An asparagine in a loop, with a second asparagine on one side and a cysteine on the other, marks a patch on the surface of aspartate 1-decarboxylase, the enzyme that makes β-alanine from aspartate. This enzyme is our target, and the binder is a nanobody. All structures and outcomes here come from computation, and none from experiment.

The target sequence: MNISLLRTKIHRATVTGADLNYEGSVSICPDLIKASGLLMNERVDIYNCNNGARFSTYVIKGKKGEICLNGAAARHVQKGDLVIICSYCGLSMDEAKKHEPTVVFVNAKNKVTEKRKEDRKNNK

The starting nanobody: EVQLVESGGGLVQAGGSLRLSCAASGSVSSGDTLGWYRQAPGKQRVVVASIINDEHIYYSNSVKGRFTISRDNAKNTVYLQMNSLKPEDTAVYYCWLFSLGLRDYWGQGTQVTVSS

The two are predicted to dock like this:
């Protein structure tokens, strides 16, 4: 039996732009891609902490410090909003028991301030 | 579990002011979002204002400059000061908490009616 678990999360990144181009995606700073282990074109769920919007899109490489919502996703954000960017994975029960999701914390400039593997243990 | 209780709604003339309060109880963190949505008759519920950790404040464009959100962390209470009220502000106002666990919590709502 496989279950869905949090794979990685970028916690409270600051939206730097919204581009209404037709093709939807999220442009993510390369340092955050590296720290989170997100892959190009990986599906992510995004939660807007300011307005409560919840939507899905896929990852593309952005510029340094960038978090830009493109296409239809741009309608869900304003520059300066805080977003949580999550990826989930399907794991067997045995894998799930050993799984520790990656959590990346950032400052207002989207620079990594902390990285750890215990978000689920800390989420009471 | 989080419980939210609103107060301060009522009837007011256009140009007037009201102050809404929402007391949050249960497991509430200063890092949780506290805020307000409103739902006008026949419309969808939309965000009005929110505050995170006393630092990140959001206002919808329709209320910016007229409404002020604030938070008292010692009381786990969020306030919405509504000035220069317009008939278009008539709605049920809902207290909203978005937790660090990615869950929404809602109050029962308080009616605000602005007469012309």
């Amino acid at each position: 039996m496989n279950i869905s678990l949090l794979r990685t999360k970028i916690h409270r990144a600051t939206v730097t732009g919204a581009d209404l181009n037709y093709e939807g995606s999220v442009s993510i700073c390369p340092d955050l891609i590296k720290a989170s282990g997100l892959l190009m074109n990986e599906r992510v769920d995004i939660y807007n902490c300011n307005n409560g919007a919840r939507f899905s899109t896929y990852v593309i490489k952005g510029k340094k410090g960038e978090i830009c919502l493109n296409g239809a996703a741009a309608r869900h954000v304003q520059k300066g909003d805080l977003v949580i960017i999550c990826s989930y994975c399907g794991l067997s029960m045995d894998e799930a028991k050993k799984h520790e999701p990656t959590v990346v914390f950032v400052n207002a400039k989207n620079k990594v301030t902390e990285k750890r593997k215990e978000d689920r243990k800390n989420n009471k | 579990e989080v419980q939210l209780v609103e107060s301060g709604g009522g009837l007011v003339q256009a140009g007037g002011s009201l102050r809404l309060s929402c007391a949050a109880s249960g497991s509430v963190s200063s890092g949780d979002t506290l805020g307000w949505y409103r739902q006008a008759p026949g419309k969808q519920r939309v965000v009005v204002a929110s505050i995170i950790n006393d630092e990140h404040i959001y206002y919808s464009n329709s209320v910016k400059g007229r409404f002020t959100i604030s938070r008292d962390n010692a009381k786990n209470t969020v306030y919405l000061q509504m000035n220069s009220l317009k008939p278009e502000d008539t709605a049920v106002y809902y207290c909203w908490l978005f937790s660090l666990g990615l869950r929404d919590y809602w109050g029962q709502g308080t009616q605000v009616t602005v007469s012309s």

Residues are numbered sequentially along each chain, without an antibody numbering scheme. Every replacement is made in the nanobody, and each trial is compared with the best design so far. At first this is the starting design, which has no reliable predicted position on the target.

Q: Would the nanobody be predicted to bind better or worse after Ser29→Phe in CDR1 and Phe98→Trp in CDR3? Neither original residue has an established contact.

A: Worse, apparently. Both side chains grow, but the nanobody still finds no dependable pose, and we cannot divide the blame between them.

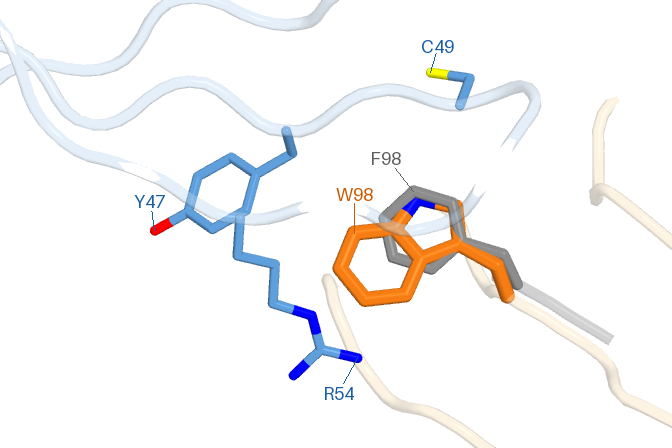
Phe98→Trp near the target's Tyr47, Cys49 and Arg54, with the old side chain gray, the new one orange and target residues blue. Here and below, any dashes link polar atoms that lie close in one sampled model; only those that persist from model to model count as bonds in the text.

Q: Does Phe98→Trp alone improve predicted binding? The phenylalanine again has no known partner.

A: No, the modelled binding is worse. Tryptophan offers a broader ring, but in this sequence it gains no contact we can trust. The loss therefore does not require Ser29→Phe.

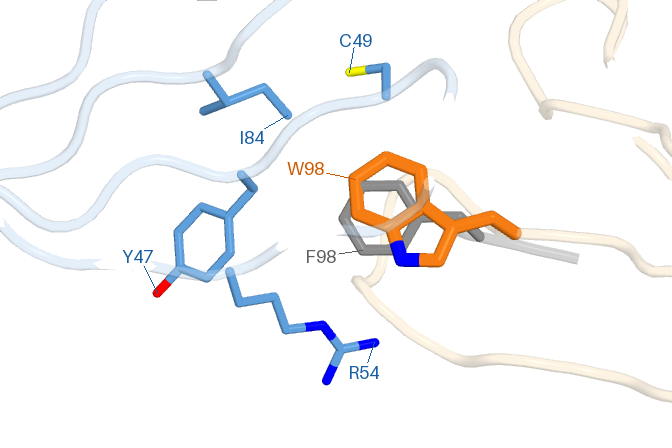
Phe98→Trp with the target's Tyr47, Cys49, Arg54 and Ile84.

Q: Tell me if Phe98→Tyr, which adds a hydroxyl to the same unplaced ring, compromises predicted binding.

A: Yes, it is expected to. The hydroxyl could form a hydrogen bond, but no reliable pose emerges to show it a partner.

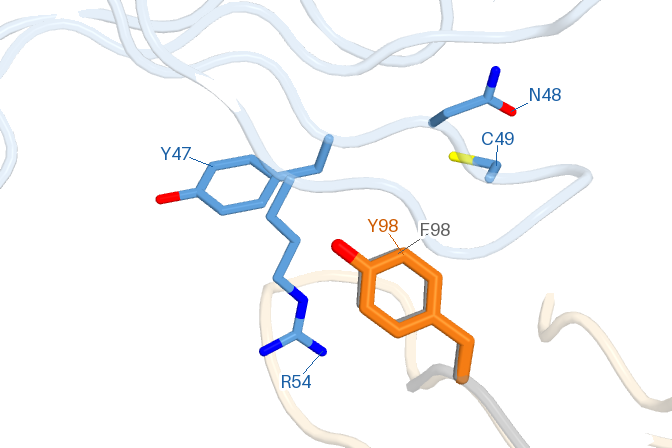
Phe98→Tyr with the target's Tyr47, Asn48, Cys49 and Arg54.

Q: Would predicted binding be better or worse with Phe98→Trp and Leu102→Met together? Neither CDR3 residue has defined contacts beforehand.

A: Worse. Methionine is more flexible than leucine and can adapt to uneven surfaces, yet it does not rescue the tryptophan variant, whose position stays uncertain.

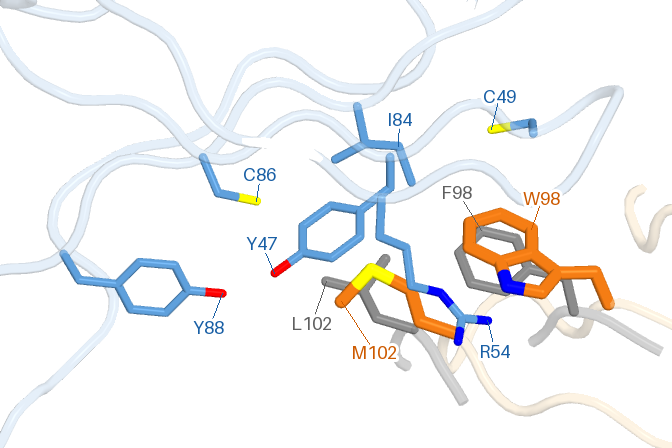
Phe98→Trp and Leu102→Met with target residues including Tyr47, Arg54, Ile84 and Tyr88.

Q: Do Gly31→Ala in CDR1 and Ile52→Pro in CDR2, both at positions with no assigned contacts, make the nanobody bind better in the model?

A: No, it is predicted to bind worse. Both replacements restrict the backbone, which might hold a loop in an unhelpful shape, but without a credible pose that remains a guess.

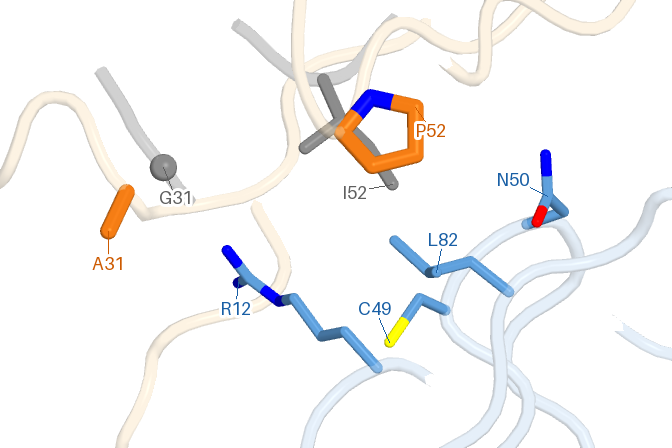
Ile52→Pro and Gly31→Ala with the target's Arg12, Cys49, Asn50 and Leu82.

Q: Tell me if Leu102→Val compromises computed binding. What this CDR3 leucine touches is unresolved.

A: Yes, computed binding suffers. Valine is shorter and branches closer to the backbone, so it may lack reach, though no dependable contacts confirm this.

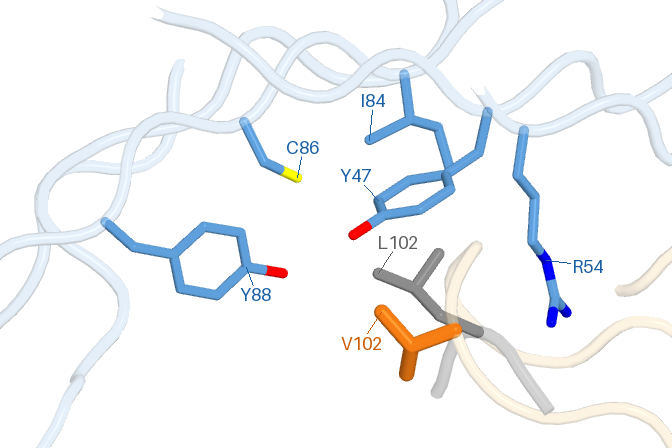
Leu102→Val with target residues including Tyr47, Arg54 and Ile84.

Q: Would the nanobody be expected to bind better or worse after Thr33→Leu, at a CDR1 position with no settled partner?

A: Worse, the prediction says, and the pose remains unsettled. Leucine removes a hydroxyl and adds bulk, and either could matter.

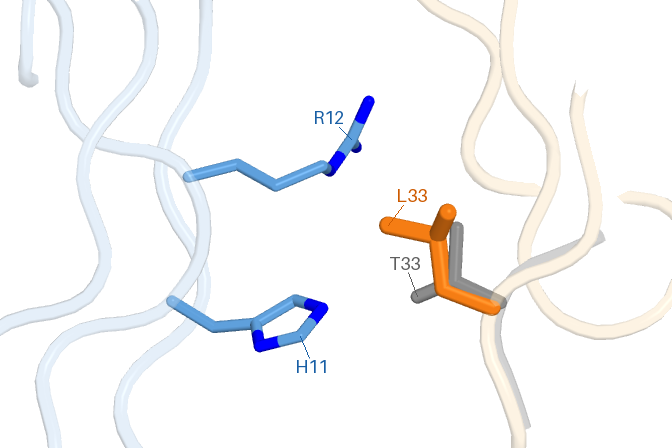
Thr33→Leu near the target's His11 and Arg12, with the old binder laid onto the new pose.

Q: Does Phe98→Ser, exchanging the unplaced CDR3 ring for a small polar side chain, raise predicted binding?

A: No, predicted binding falls. No trustworthy interface appears, so shrinking this residue does not help any more than enlarging it has.

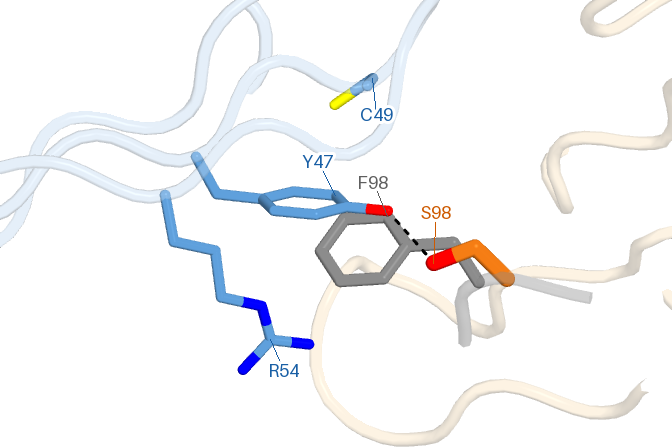
Phe98→Ser with the target's Tyr47, Cys49 and Arg54.

Q: Tell me if Phe98→Gln compromises modelled binding. The phenylalanine's contacts are still unknown.

A: Yes, modelled binding is compromised. Glutamine has more reach than serine but secures no pose either. Losing the hydrophobic ring may hurt both variants, although keeping a ring was not enough for tyrosine or tryptophan.

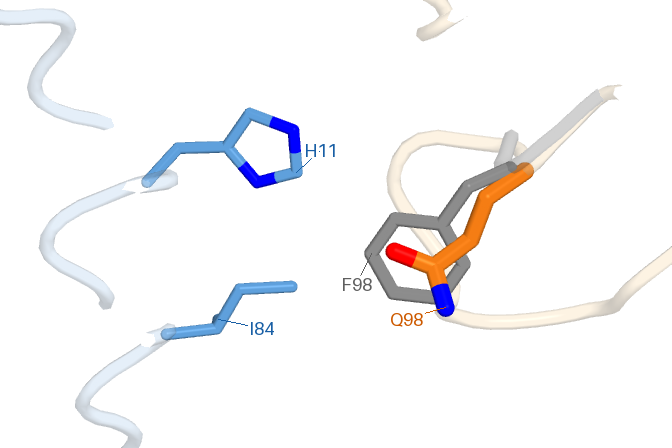
Phe98→Gln near the target's His11 and Ile84, with the old binder laid onto the new pose.

Q: Would predicted binding be better or worse after Gly31→Ile? This CDR1 glycine has no contact we can rely on.

A: Worse, apparently, and the nanobody is still not anchored. Glycine allows backbone shapes that other residues resist, so CDR1 may need that freedom. This would also fit the earlier pair containing alanine.

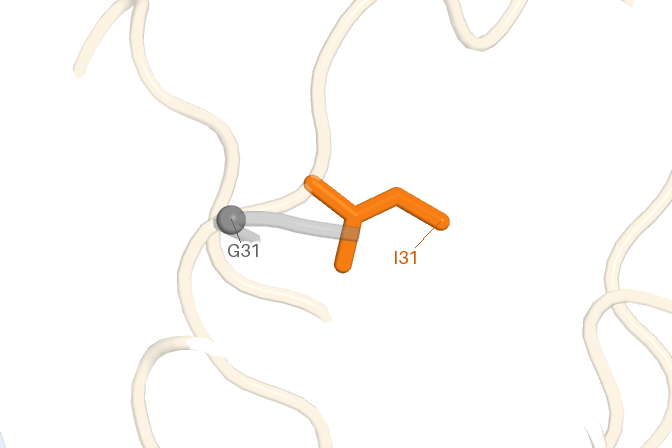
Gly31→Ile, with the old binder laid onto the new pose and no target residue close enough to draw.

Q: Do Ile52→His in CDR2 and Gly101→Gln in CDR3 improve expected binding? Neither old residue has an identified partner.

A: No, expected binding drops. The pair adds hydrogen-bonding groups without yielding a firm pose, and their separate effects are unknown.

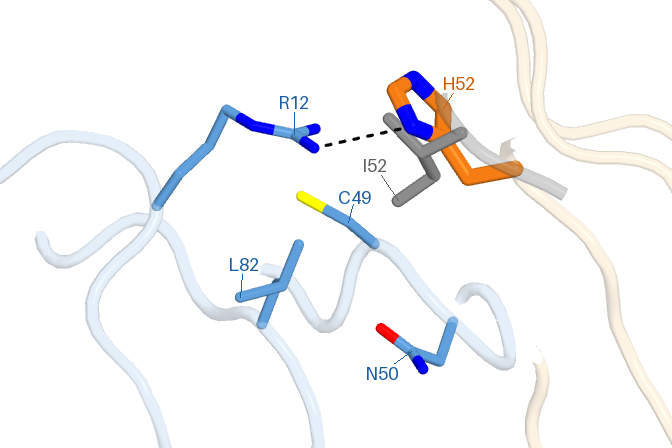
Ile52→His with the target's Arg12, Cys49, Asn50 and Leu82.

Q: Tell me if Ser50→Thr and Tyr58→Lys, two CDR2 replacements at positions without established contacts, compromise predicted binding.

A: Yes, they do in the model. One adds a methyl group, and the other trades a ring for a flexible, positively charged chain. With the pose still in doubt, neither can be singled out.

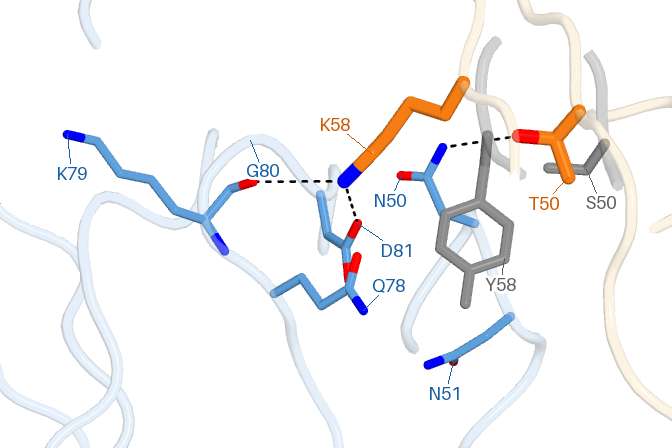
Tyr58→Lys and Ser50→Thr with target residues including Asn50, Gln78, Lys79 and Asp81.

Q: Would the nanobody be predicted to bind better or worse after Arg103→Lys? This CDR3 arginine has no definite contact.

A: Neither, it should be similar. The lysine just grazes the target's Arg54. The positive charge is preserved and the contact is marginal, which probably explains why so little changes. The starting design remains the best design so far.

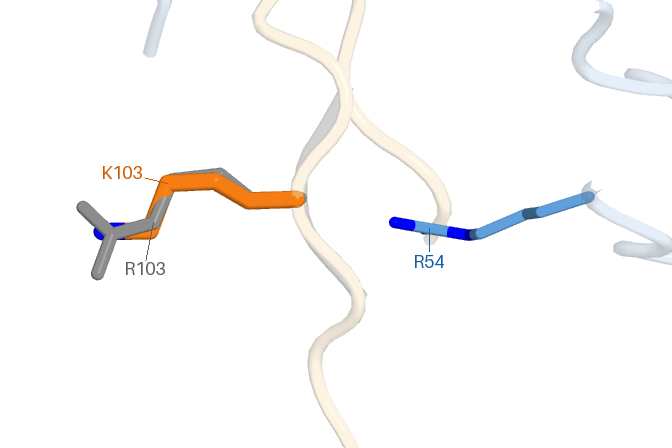
Arg103→Lys with the target's Arg54.

Q: Does Trp96→Thr, at the base of CDR3 where contacts are undetermined, strengthen computed binding?

A: No, computed binding weakens. Threonine gives up a large aromatic surface that could support the loop or meet the target, but no reliable pose tells us which matters.

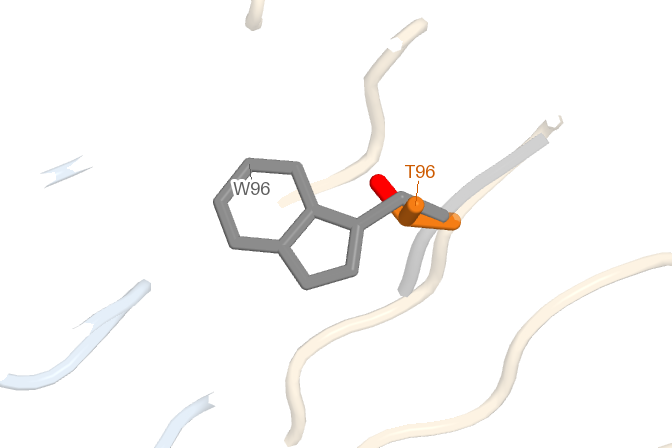
Trp96→Thr, with the old binder laid onto the new pose and no target residue close enough to draw.

Q: Tell me if Asp104→Glu compromises predicted binding. The CDR3 aspartate has no known target partner.

A: Yes, the prediction worsens. The charge is the same and the side chain is only one carbon longer. There are no dependable contacts to explain the loss.

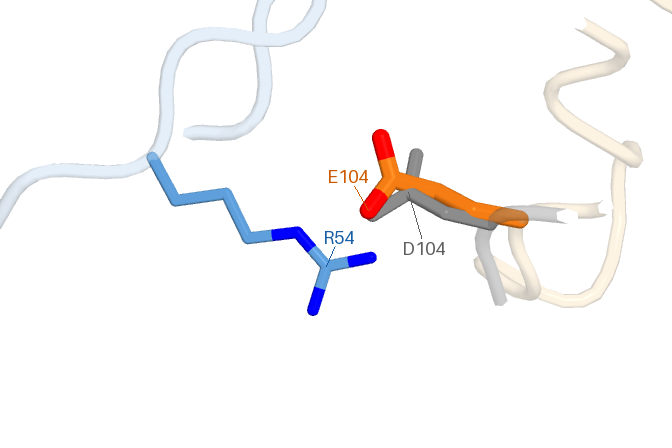
Asp104→Glu with the target's Arg54.

Q: Would modelled binding be better or worse after Ser50→Leu, where the CDR2 serine has no resolved contacts?

A: Worse, with no convincing pose. Both leucine and the earlier threonine are larger than serine, so space may be tight here, although threonine was never tested alone.

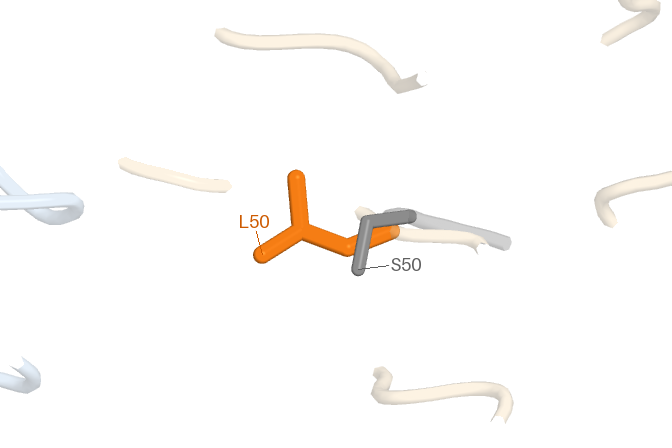
Ser50→Leu, with the old binder laid onto the new pose and no target residue close enough to draw.

Q: Does Tyr58→Gln make the nanobody bind better in the prediction? This CDR2 tyrosine has no assigned contact.

A: Yes, predicted binding goes up by a large margin, and this becomes the best design so far. Gln58 packs against the target's Asn50 and Gly80, and forms hydrogen bonds with the backbone of Lys79 and with Asp81.

Its slim, neutral amide can both donate and accept hydrogen bonds, which probably suits this polar loop region better than a bulky, rigid ring. Lysine can only donate, which may be relevant to its earlier result, though it came with a second replacement.

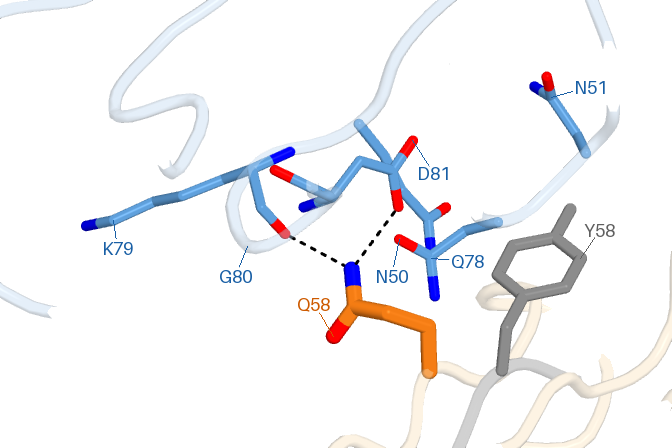
Tyr58→Gln with target residues including Asn50, Lys79, Gly80 and Asp81.

Q: With Gln58 in place, tell me if Asn53→Gly in CDR2 and Phe98→Trp in CDR3 compromise predicted binding. Asn53 only brushes the target's Arg12, while Phe98 rests against the target's Cys49 and Gly52.

A: They don't; they strengthen it in the model, and both are kept. Gly53 has no lasting target contact. Trp98 retains the contacts with Cys49 and Gly52 and also reaches the target's Tyr47, while the nanobody's Ile52 now packs against the target's Leu82.

The larger ring may cover more of the surface, and glycine may let CDR2 settle closer, but neither can be credited alone. Since Phe98→Trp was unfavorable in the starting design, any benefit probably depends on Gln58, Gly53 or both.

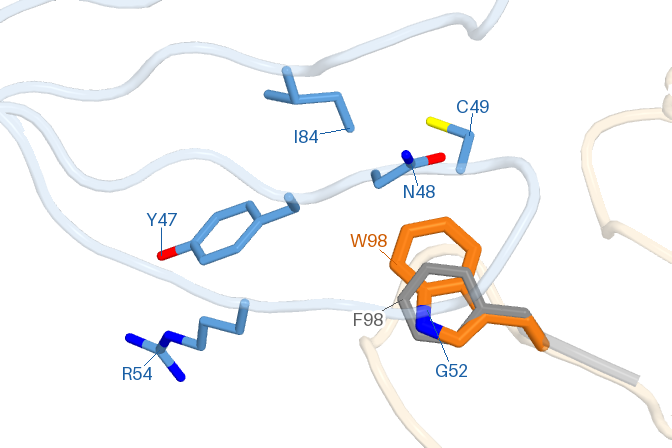
Phe98→Trp with target residues including Tyr47, Cys49, Gly52 and Arg54.

The best design overall carries Asn53→Gly, Tyr58→Gln and Phe98→Trp. It is predicted to bind far better than the start, with moderate confidence in the modelled interface.

Its sequence: EVQLVESGGGLVQAGGSLRLSCAASGSVSSGDTLGWYRQAPGKQRVVVASIIGDEHIQYSNSVKGRFTISRDNAKNTVYLQMNSLKPEDTAVYYCWLWSLGLRDYWGQGTQVTVSS

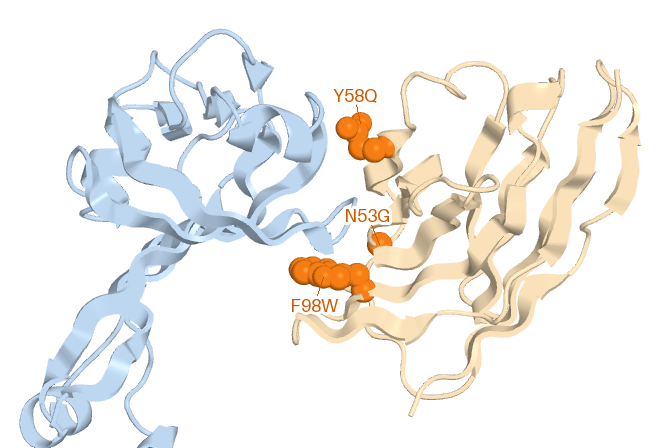
The whole final complex, with the target pale blue, the nanobody pale orange and the side chains that differ from the start as orange spheres.

What does this target want? The predictions favor hydrogen-bonding partners around its Asn50 loop and the stretch from Gln78 to Asp81. The clearest preference is for glutamine at nanobody position 58. Nearby, the nanobody's small Ser50 bonds to both the side chain and backbone of the target's Asn50, and His56 bonds to Asn50 and the backbone of Gly80. The nanobody's Thr33 and Tyr37 bond to the target's backbone at Cys49 and Asn51, while its Gly31 and Tyr59 use their own backbones to reach Arg12 and Gln78.

Beside this polar network, the predictions favor aromatic and aliphatic packing. The nanobody's Trp96 covers the target's Asn50, Asn51 and Gly52, and Trp98, introduced together with Gly53, covers Tyr47, Cys49 and Gly52. The nanobody's Leu102 meets Tyr47, its Ile52 meets Cys49 and Leu82, and its framework Val47 meets Asn51.

The predictions argue against leucine in place of the nanobody's Thr33 or Ser50, a bulky residue for Gly31, and smaller side chains at 96, 98 or 102. These warnings come from a design with no reliable pose, so they are tentative. As Trp98 shows, a replacement that loses in one sequence can be part of an improvement in another.